Q: The target is a DUF4890 domain-containing protein from Sphingobacterium: MKKALITTAFTLLLSLSLFAQTKPKGIFLHHTKVMDALNMTPEQRTKIIEIRKATDVKVITEDASLSEAEKKKAMTAMYRKRTKEQHEVLTEEQLKKLKQMQADAKKEN

The starting design is a 93-residue minibinder: SLSEEEIELILLIILTIITAIHFLLVKKKKEKILKEMEDQDDFTDDKDMDEFINEKLETLKKIDIVLDIQGDILLDQMEEVEEKIEKVEKKKQ

In silico complex, binder last:
Amino acid sequence: MKKALITTAFTLLLSLSLFAQTKPKGIFLHHTKVMDALNMTPEQRTKIIEIRKATDVKVITEDASLSEAEKKKAMTAMYRKRTKEQHEVLTEEQLKKLKQMQADAKKEN
Amino acid sequence: SLSEEEIELILLIILTIITAIHFLLVKKKKEKILKEMEDQDDFTDDKDMDEFINEKLETLKKIDIVLDIQGDILLDQMEEVEEKIEKVEKKKQ
Repeated sequence: MKKALITTAFTLLLSLSLFAQTKPKGIFLHHTKVMDALNMTPEQRTKIIEIRKATDVKVITEDASLSEAEKKKAMTAMYRKRTKEQHEVLTEEQLKKLKQMQADAKKEN
Repeated sequence: SLSEEEIELILLIILTIITAIHFLLVKKKKEKILKEMEDQDDFTDDKDMDEFINEKLETLKKIDIVLDIQGDILLDQMEEVEEKIEKVEKKKQ
């Protein structure tokens, strides 16, 4: 009984250490609010969503053959590729608006 | 009325359930982190991207360590429950 009480309390402490994290920031192109703000066409919205779905974070994070440095490099390449492909879907005016939205979000955080 | 051993069995089962809840909450946190990484789009600059990737990968590493520890504790508690059930059943014979 005493062991089980101590180990249960320990699992509580471990769990609490993980929930003290801050929220991530950013502009998410696949969110309806952002798509509406940029006046994306239905075709643009579909392409943005498809480009996002083409990446699977678990393929990188759960690959035991990758070192920490290799995982970081693969994640960096993934995000750069996603950004490049999504920006090619947008017009120059939409890209300008997106950059303004990113700057505004950074100042408010 | 309940014997001392029956009371201890009930308490042990409750503690095991609490441990299982903690394990499931941490698994849910892992799924949330992975979803945040999949949902993350357009970084303002490379510095923000590097910080995000480092933070999330480090958090996932910590979560996996926590899940391993909680999983082992849960298995140990389930074994204790099984042993206690056998003790209670023997005393009723």

How does it sit on the target?

A: It uses two helices and the loop between them. Both helices lie along the target's greasy N-terminal stretch, while nearer the loop the binder's M37, M49 and I53 meet the target helix carrying M75 and Y79. Acidic residues in and beside the loop pair with target R52, R80, R82 and K106. All structures and binding effects here are computed predictions, not measurements.

Q: With that as the template, what comes of T to S at position 19, M to H at 37, D to E at 41 and L to I at 60?

A: Predicted affinity falls steeply. Binder H37 loses methionine's packing against target V57 and M75, I60 leaves target T61, and E41 gives up the salt bridge to target R82. Binder S19 still hydrogen-bonds to target T8. Lost hydrophobic contact is a plausible cause, though no substitution is isolated.

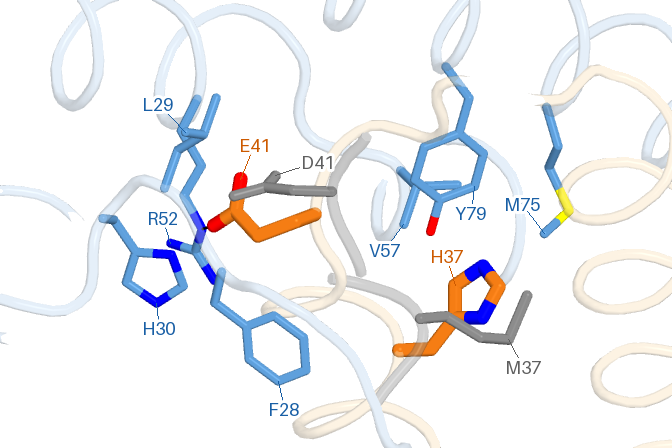
D to E at 41 and M to H at 37 near target F28, V57 and M75, with old side chains gray, new ones orange and target residues blue. These views use one predicted model apiece and draw its polar contacts as dashes; the text goes by what most predictions agree on, which may be fewer bonds.

Q: What about D to V at position 41 and L to W at 57?

A: Predicted affinity falls. In the loop, valine keeps contact with target F28 but cannot make aspartate's polar bonds to L29, H30 and R82. In the second helix, the bulky tryptophan trades target K72 for E68 and M75. Either could be responsible.

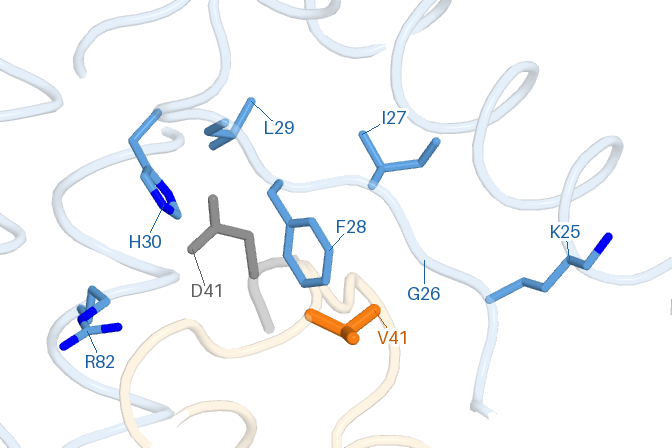
D to V at 41, with target G26, F28, H30 and R82.

Q: And L to I at position 25, L to S at 34, I to V at 63 and D to L at 76?

A: Predicted affinity holds level, so the template stays. Serine gives up most of leucine's contact with target K58 and T61, while isoleucine settles against target F19. Valine still reaches target L18, and binder L76 has no lasting partner.

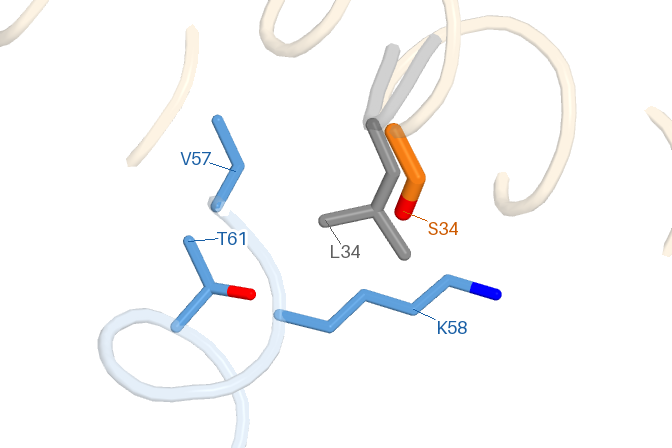
L to S at 34, beside target V57, K58 and T61.

Q: How does a variant with K to I at position 29 and Q to E at 77 fare?

A: There is little change in predicted affinity. Isoleucine rests on target F19 as lysine does, suggesting that a carbon chain is enough there. Glutamate keeps the hydrogen bond to target T8 but drops those to A4 and T7.

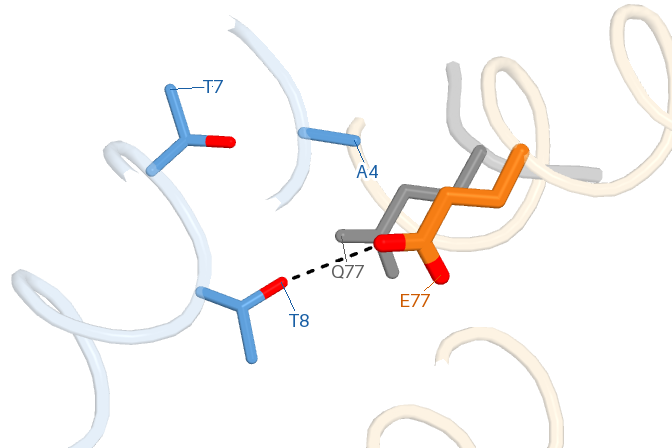
Q to E at 77, with target A4, T7 and T8.

Q: What do D to W at position 42 and I to W at 69 do?

A: They leave predicted affinity about where it is. Binder W42 keeps target H87 and Q102 and spreads onto L29, Q86, L95 and L98, while binder W69 adds target F10. Some first-helix contacts are lost, but why so much new packing brings nothing is unclear.

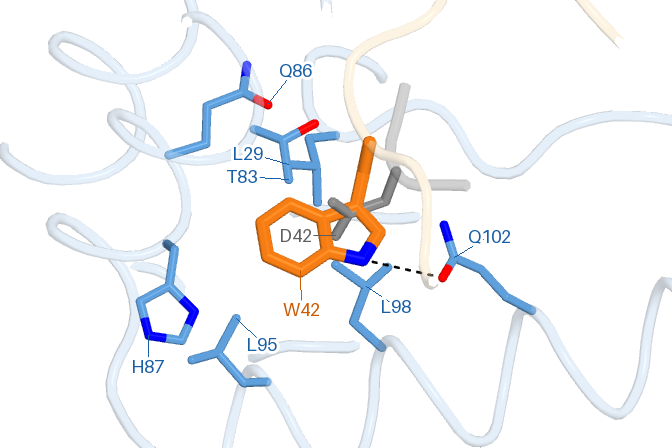
D to W at 42, among target L29, H87, L98 and Q102.

Q: And L to I at position 25 with E to L at 38?

A: Predicted affinity is essentially unchanged. Leucine removes a negative charge near target D56 and keeps contact with V57, but the backbone hydrogen bond to target R52 goes, as do some loop contacts. These effects may cancel. Binder I25 makes no consistent contact.

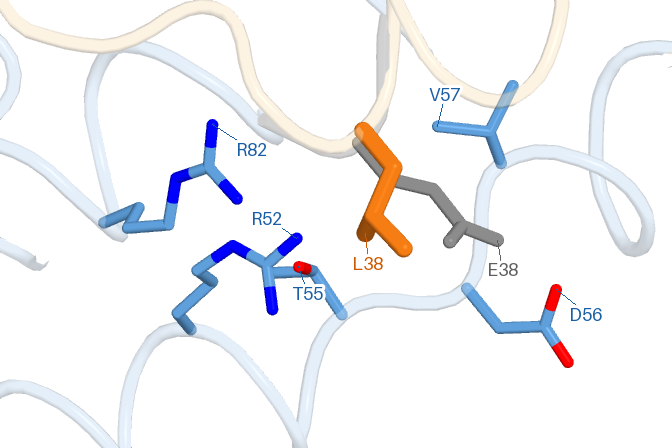
E to L at 38, near target R52, D56 and V57.

Q: What follows from L to D at position 12, V to F at 26, E to P at 38 and I to K at 73?

A: Predicted affinity falls sharply. Lysine loses isoleucine's packing against target T7 and T11, aspartate finds no partner, and phenylalanine only repeats valine's contacts. Proline lacks a backbone NH and may strain the first helix's end, and the new charges probably suit this greasy region poorly.

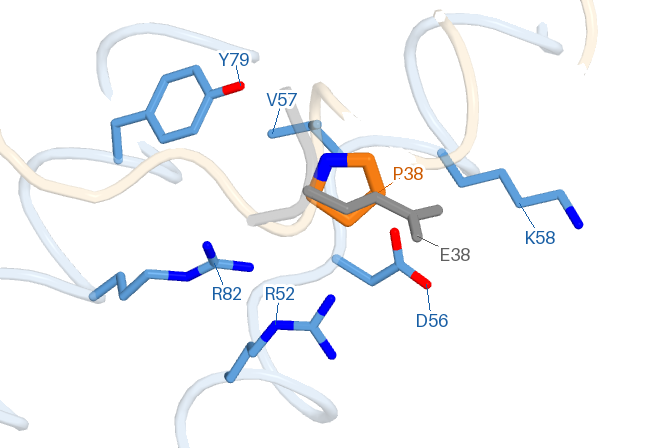
E to P at 38, with target R52, V57, K58 and R82.

Q: What about V to Y at position 26 and Q to H at 70?

A: Predicted affinity stays put. Tyrosine gains hydrogen bonds to target S15, while histidine loses glutamine's bonds to target S15 and T11, which looks like an even exchange.

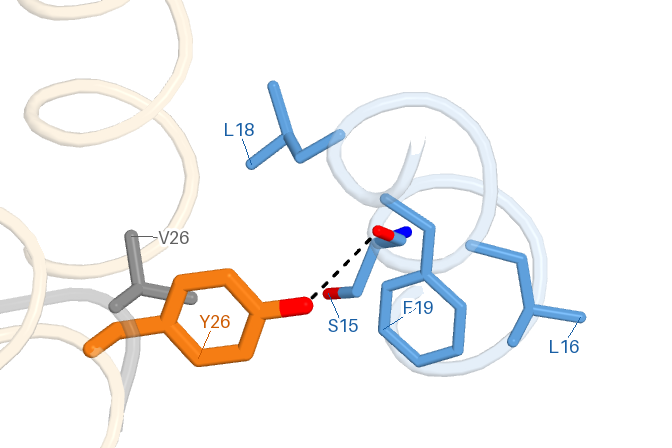
V to Y at 26, beside target S15, L18 and F19.

Q: And D to R at position 41 with L to M at 57?

A: Predicted affinity hardly moves. Arginine lies against target G26 and F28 without aspartate's polar bonds, and binder D42 gains a backbone hydrogen bond with target I27. Methionine keeps target K71 and K72 and adds E68 and M75. A negative charge at binder position 41 seems dispensable.

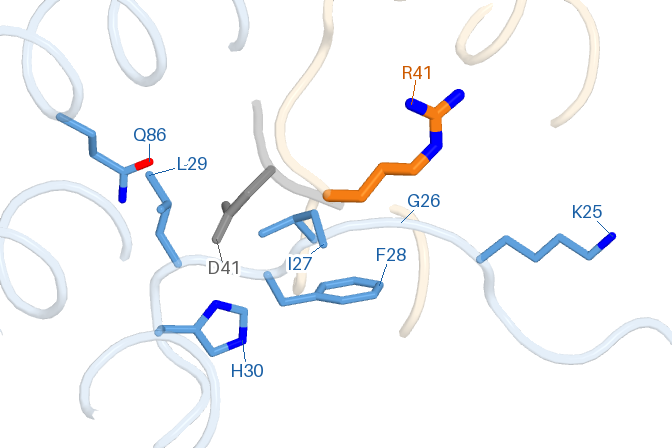
D to R at 41, with target G26, I27 and F28.

Q: What happens with T to L at position 19, H to N at 22, N to D at 54 and Q to H at 77?

A: This variant roughly matches the template in predicted affinity. Aspartate gains a salt bridge to target K72, and asparagine a hydrogen bond to target S15. Hydrogen bonds to target A4, T8, T11 and L12 disappear, perhaps offsetting those gains.

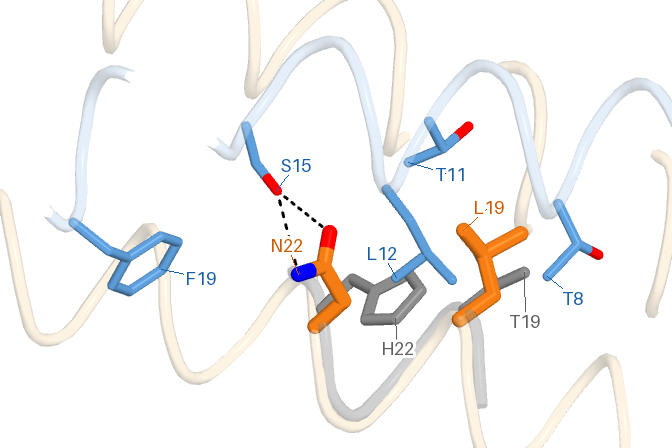
H to N at 22 and T to L at 19, along target T8, T11, L12 and S15.

Q: How about E to Q at position 38 and I to T at 73?

A: Predicted affinity rises, and this variant becomes the template. At the end of the first helix, glutamine removes the like charge beside target D56 and hydrogen-bonds to the backbone of target R52, T55 and V57. Unlike glutamate or leucine, its side chain can donate hydrogen bonds, which may explain the gain. Threonine keeps target T7 but loses T11, and its share cannot be separated.

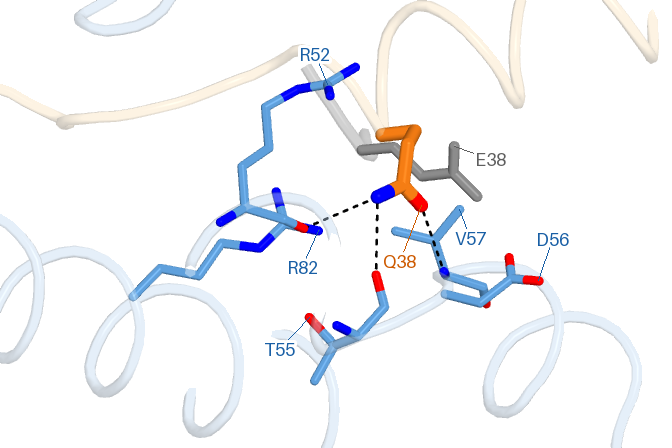
E to Q at 38, with target R52, T55, D56 and V57.

Q: On that template, what do D to P at position 41, N to D at 54, L to K at 75 and E to K at 79 do?

A: Predicted affinity rises, so all four join the template. Proline sits against target G26 and F28, and binder D42 pairs its backbone with target I27. Binder D54 forms a salt bridge with target K72, while neither lysine steadily touches the target. Proline may stiffen the loop helpfully, but both the pairing and the bridge also appear in variants that gain nothing, so neither explains the result alone.

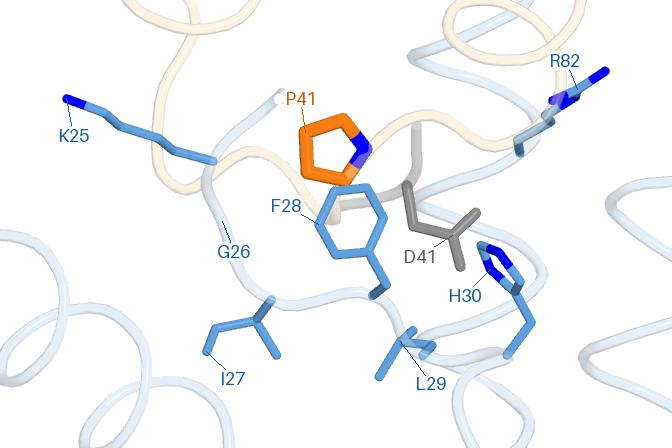
D to P at 41, beside target G26, I27 and F28.

Q: What about V to L at position 26 and K to R at 62?

A: Predicted affinity is steady, and the template is kept. Both substitutions are conservative: leucine meets target F19 as valine does, and arginine leans more fully on target L18.

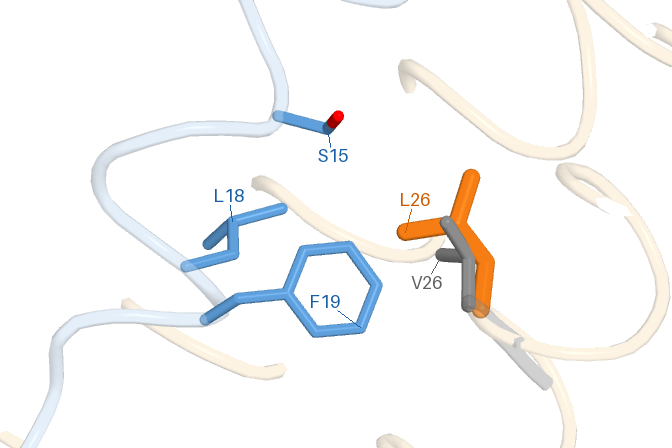
V to L at 26, with target S15, L18 and F19.

Q: And I to M at position 7 with K to Q at 29?

A: No real shift in predicted affinity follows. Binder position 7 has no stable target contact either way. Glutamine preserves lysine's hydrogen bond to the target L18 backbone and its contact with F19, so the charge appears unnecessary.

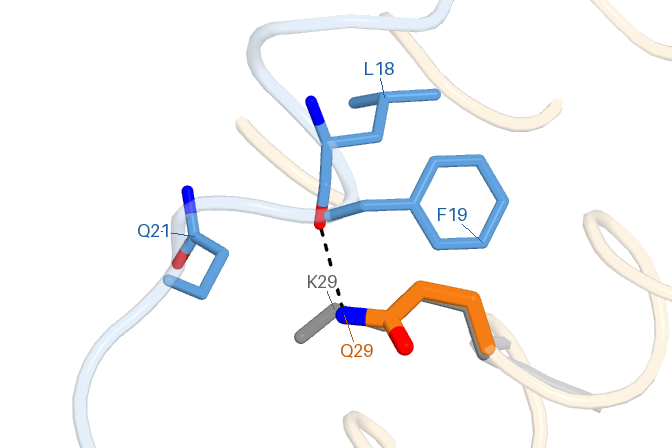
K to Q at 29, near target L18, F19 and Q21.

Q: What comes of M to G at position 37, P to L at 41, T to S at 44 and L to M at 57?

A: Predicted affinity falls a long way. Glycine has no side chain to cover target V57, T61 and M75, and neighbouring binder Q38 loses its bonds to the target backbone. Leucine keeps proline's partners, serine swaps target Q102 for K106, and methionine trades target K71 for E68 and M75. Losing binder M37 is the likeliest cause, though it is not isolated.

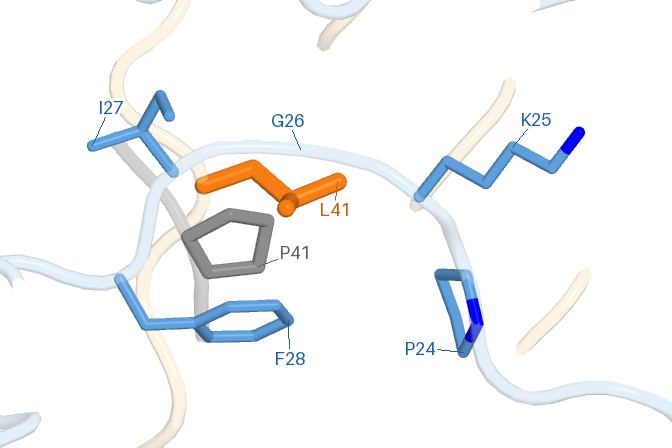
P to L at 41, with target G26 and F28.

Q: How do K to R at position 29, I to Y at 53, D to E at 54 and I to M at 69 fare?

A: Predicted affinity falls heavily. Tyrosine keeps target M75 and Y79 but loses K72 and T76, and binder F43 and F52 come away from target Y79. The ring may be too large for isoleucine's niche. Arginine and glutamate retain the existing polar bonds, while methionine moves from target T11 to F10 and L14.

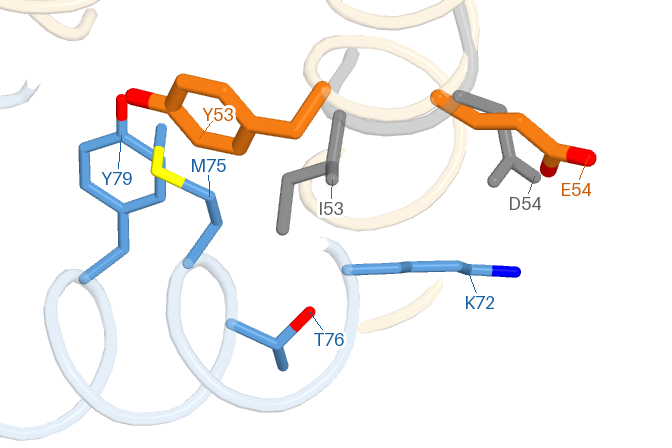
I to Y at 53 and D to E at 54, with target K72, M75, T76 and Y79.

Q: And Q to L at position 40 with D to E at 50?

A: The fall in predicted affinity is large. Leucine cannot make glutamine's hydrogen bond to target R82, and binder F43 loses target Y79. Glutamate gains a salt bridge to target R80, so the disturbed loop is the more likely culprit.

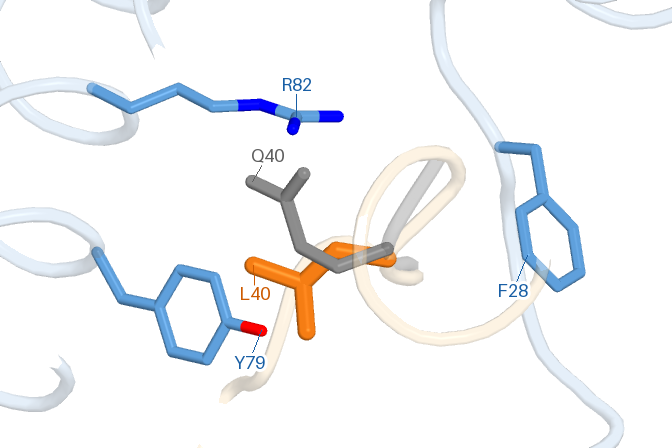
Q to L at 40, among target F28, Y79 and R82.

Q: What about K to L at position 29, D to T at 39, P to A at 41 and E to K at 80?

A: Here predicted affinity falls. Threonine forfeits the salt bridge to target R52, and leucine and lysine lose hydrogen bonds to the target backbone at L18 and M1. Alanine keeps proline's partners, yet the loop's bond to target I27 goes. These polar losses may add up.

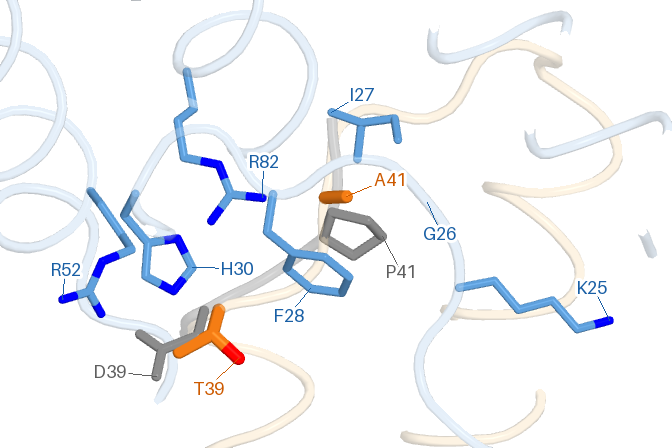
P to A at 41 and D to T at 39, with target G26, F28, H30 and R52.

Q: And K to Q at position 29 with T to G at 44?

A: Predicted affinity remains about the same. Glutamine again holds target L18 and F19. Glycine nearly loses threonine's contact with target Q102, suggesting that this contact contributes little.

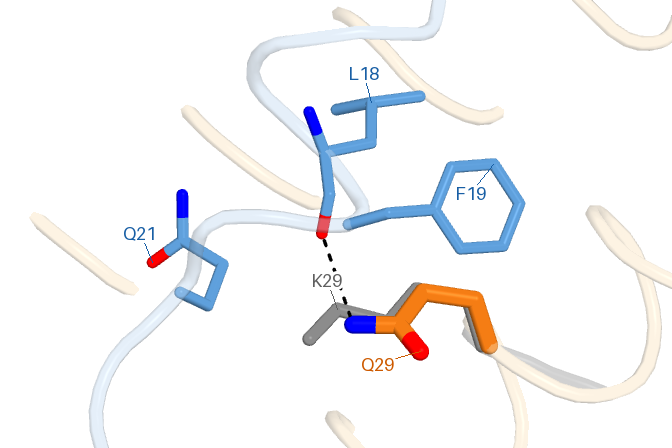
K to Q at 29, beside target L18 and F19.

Q: Which design is best overall?

A: The current template, whose predicted affinity is far above the starting design's. It carries E to Q at position 38, D to P at 41, N to D at 54, I to T at 73, L to K at 75 and E to K at 79: SLSEEEIELILLIILTIITAIHFLLVKKKKEKILKEMQDQPDFTDDKDMDEFIDEKLETLKKIDIVLDIQGDTLKDQMKEVEEKIEKVEKKKQ

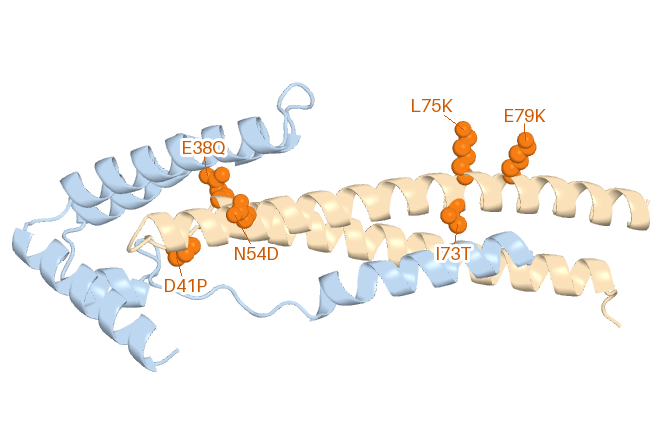
The final complex, with the target pale blue, the binder pale orange and the substituted side chains as orange spheres.

Q: What does this target want from a binder?

A: The predictions point to the binder's loop and the helix ends flanking it, although every variant combines substitutions. They favor hydrophobic M37 and I53 against the target surface around M75, a neutral hydrogen-bond donor at binder position 38 beside target D56, and binder Q40 bonding to target R82. They also favor proline at binder position 41 against target G26 and F28, and aspartates at 39 and 54 facing target R52 and K72. Binder positions 26 and 29 appear more forgiving. The changes to avoid, on these predictions, are stripping the packing at 37, putting proline at 38 or a large ring at 53, removing the polar bonds at 39 and 40, and placing charges at 12 and 73 along the target's greasy helix.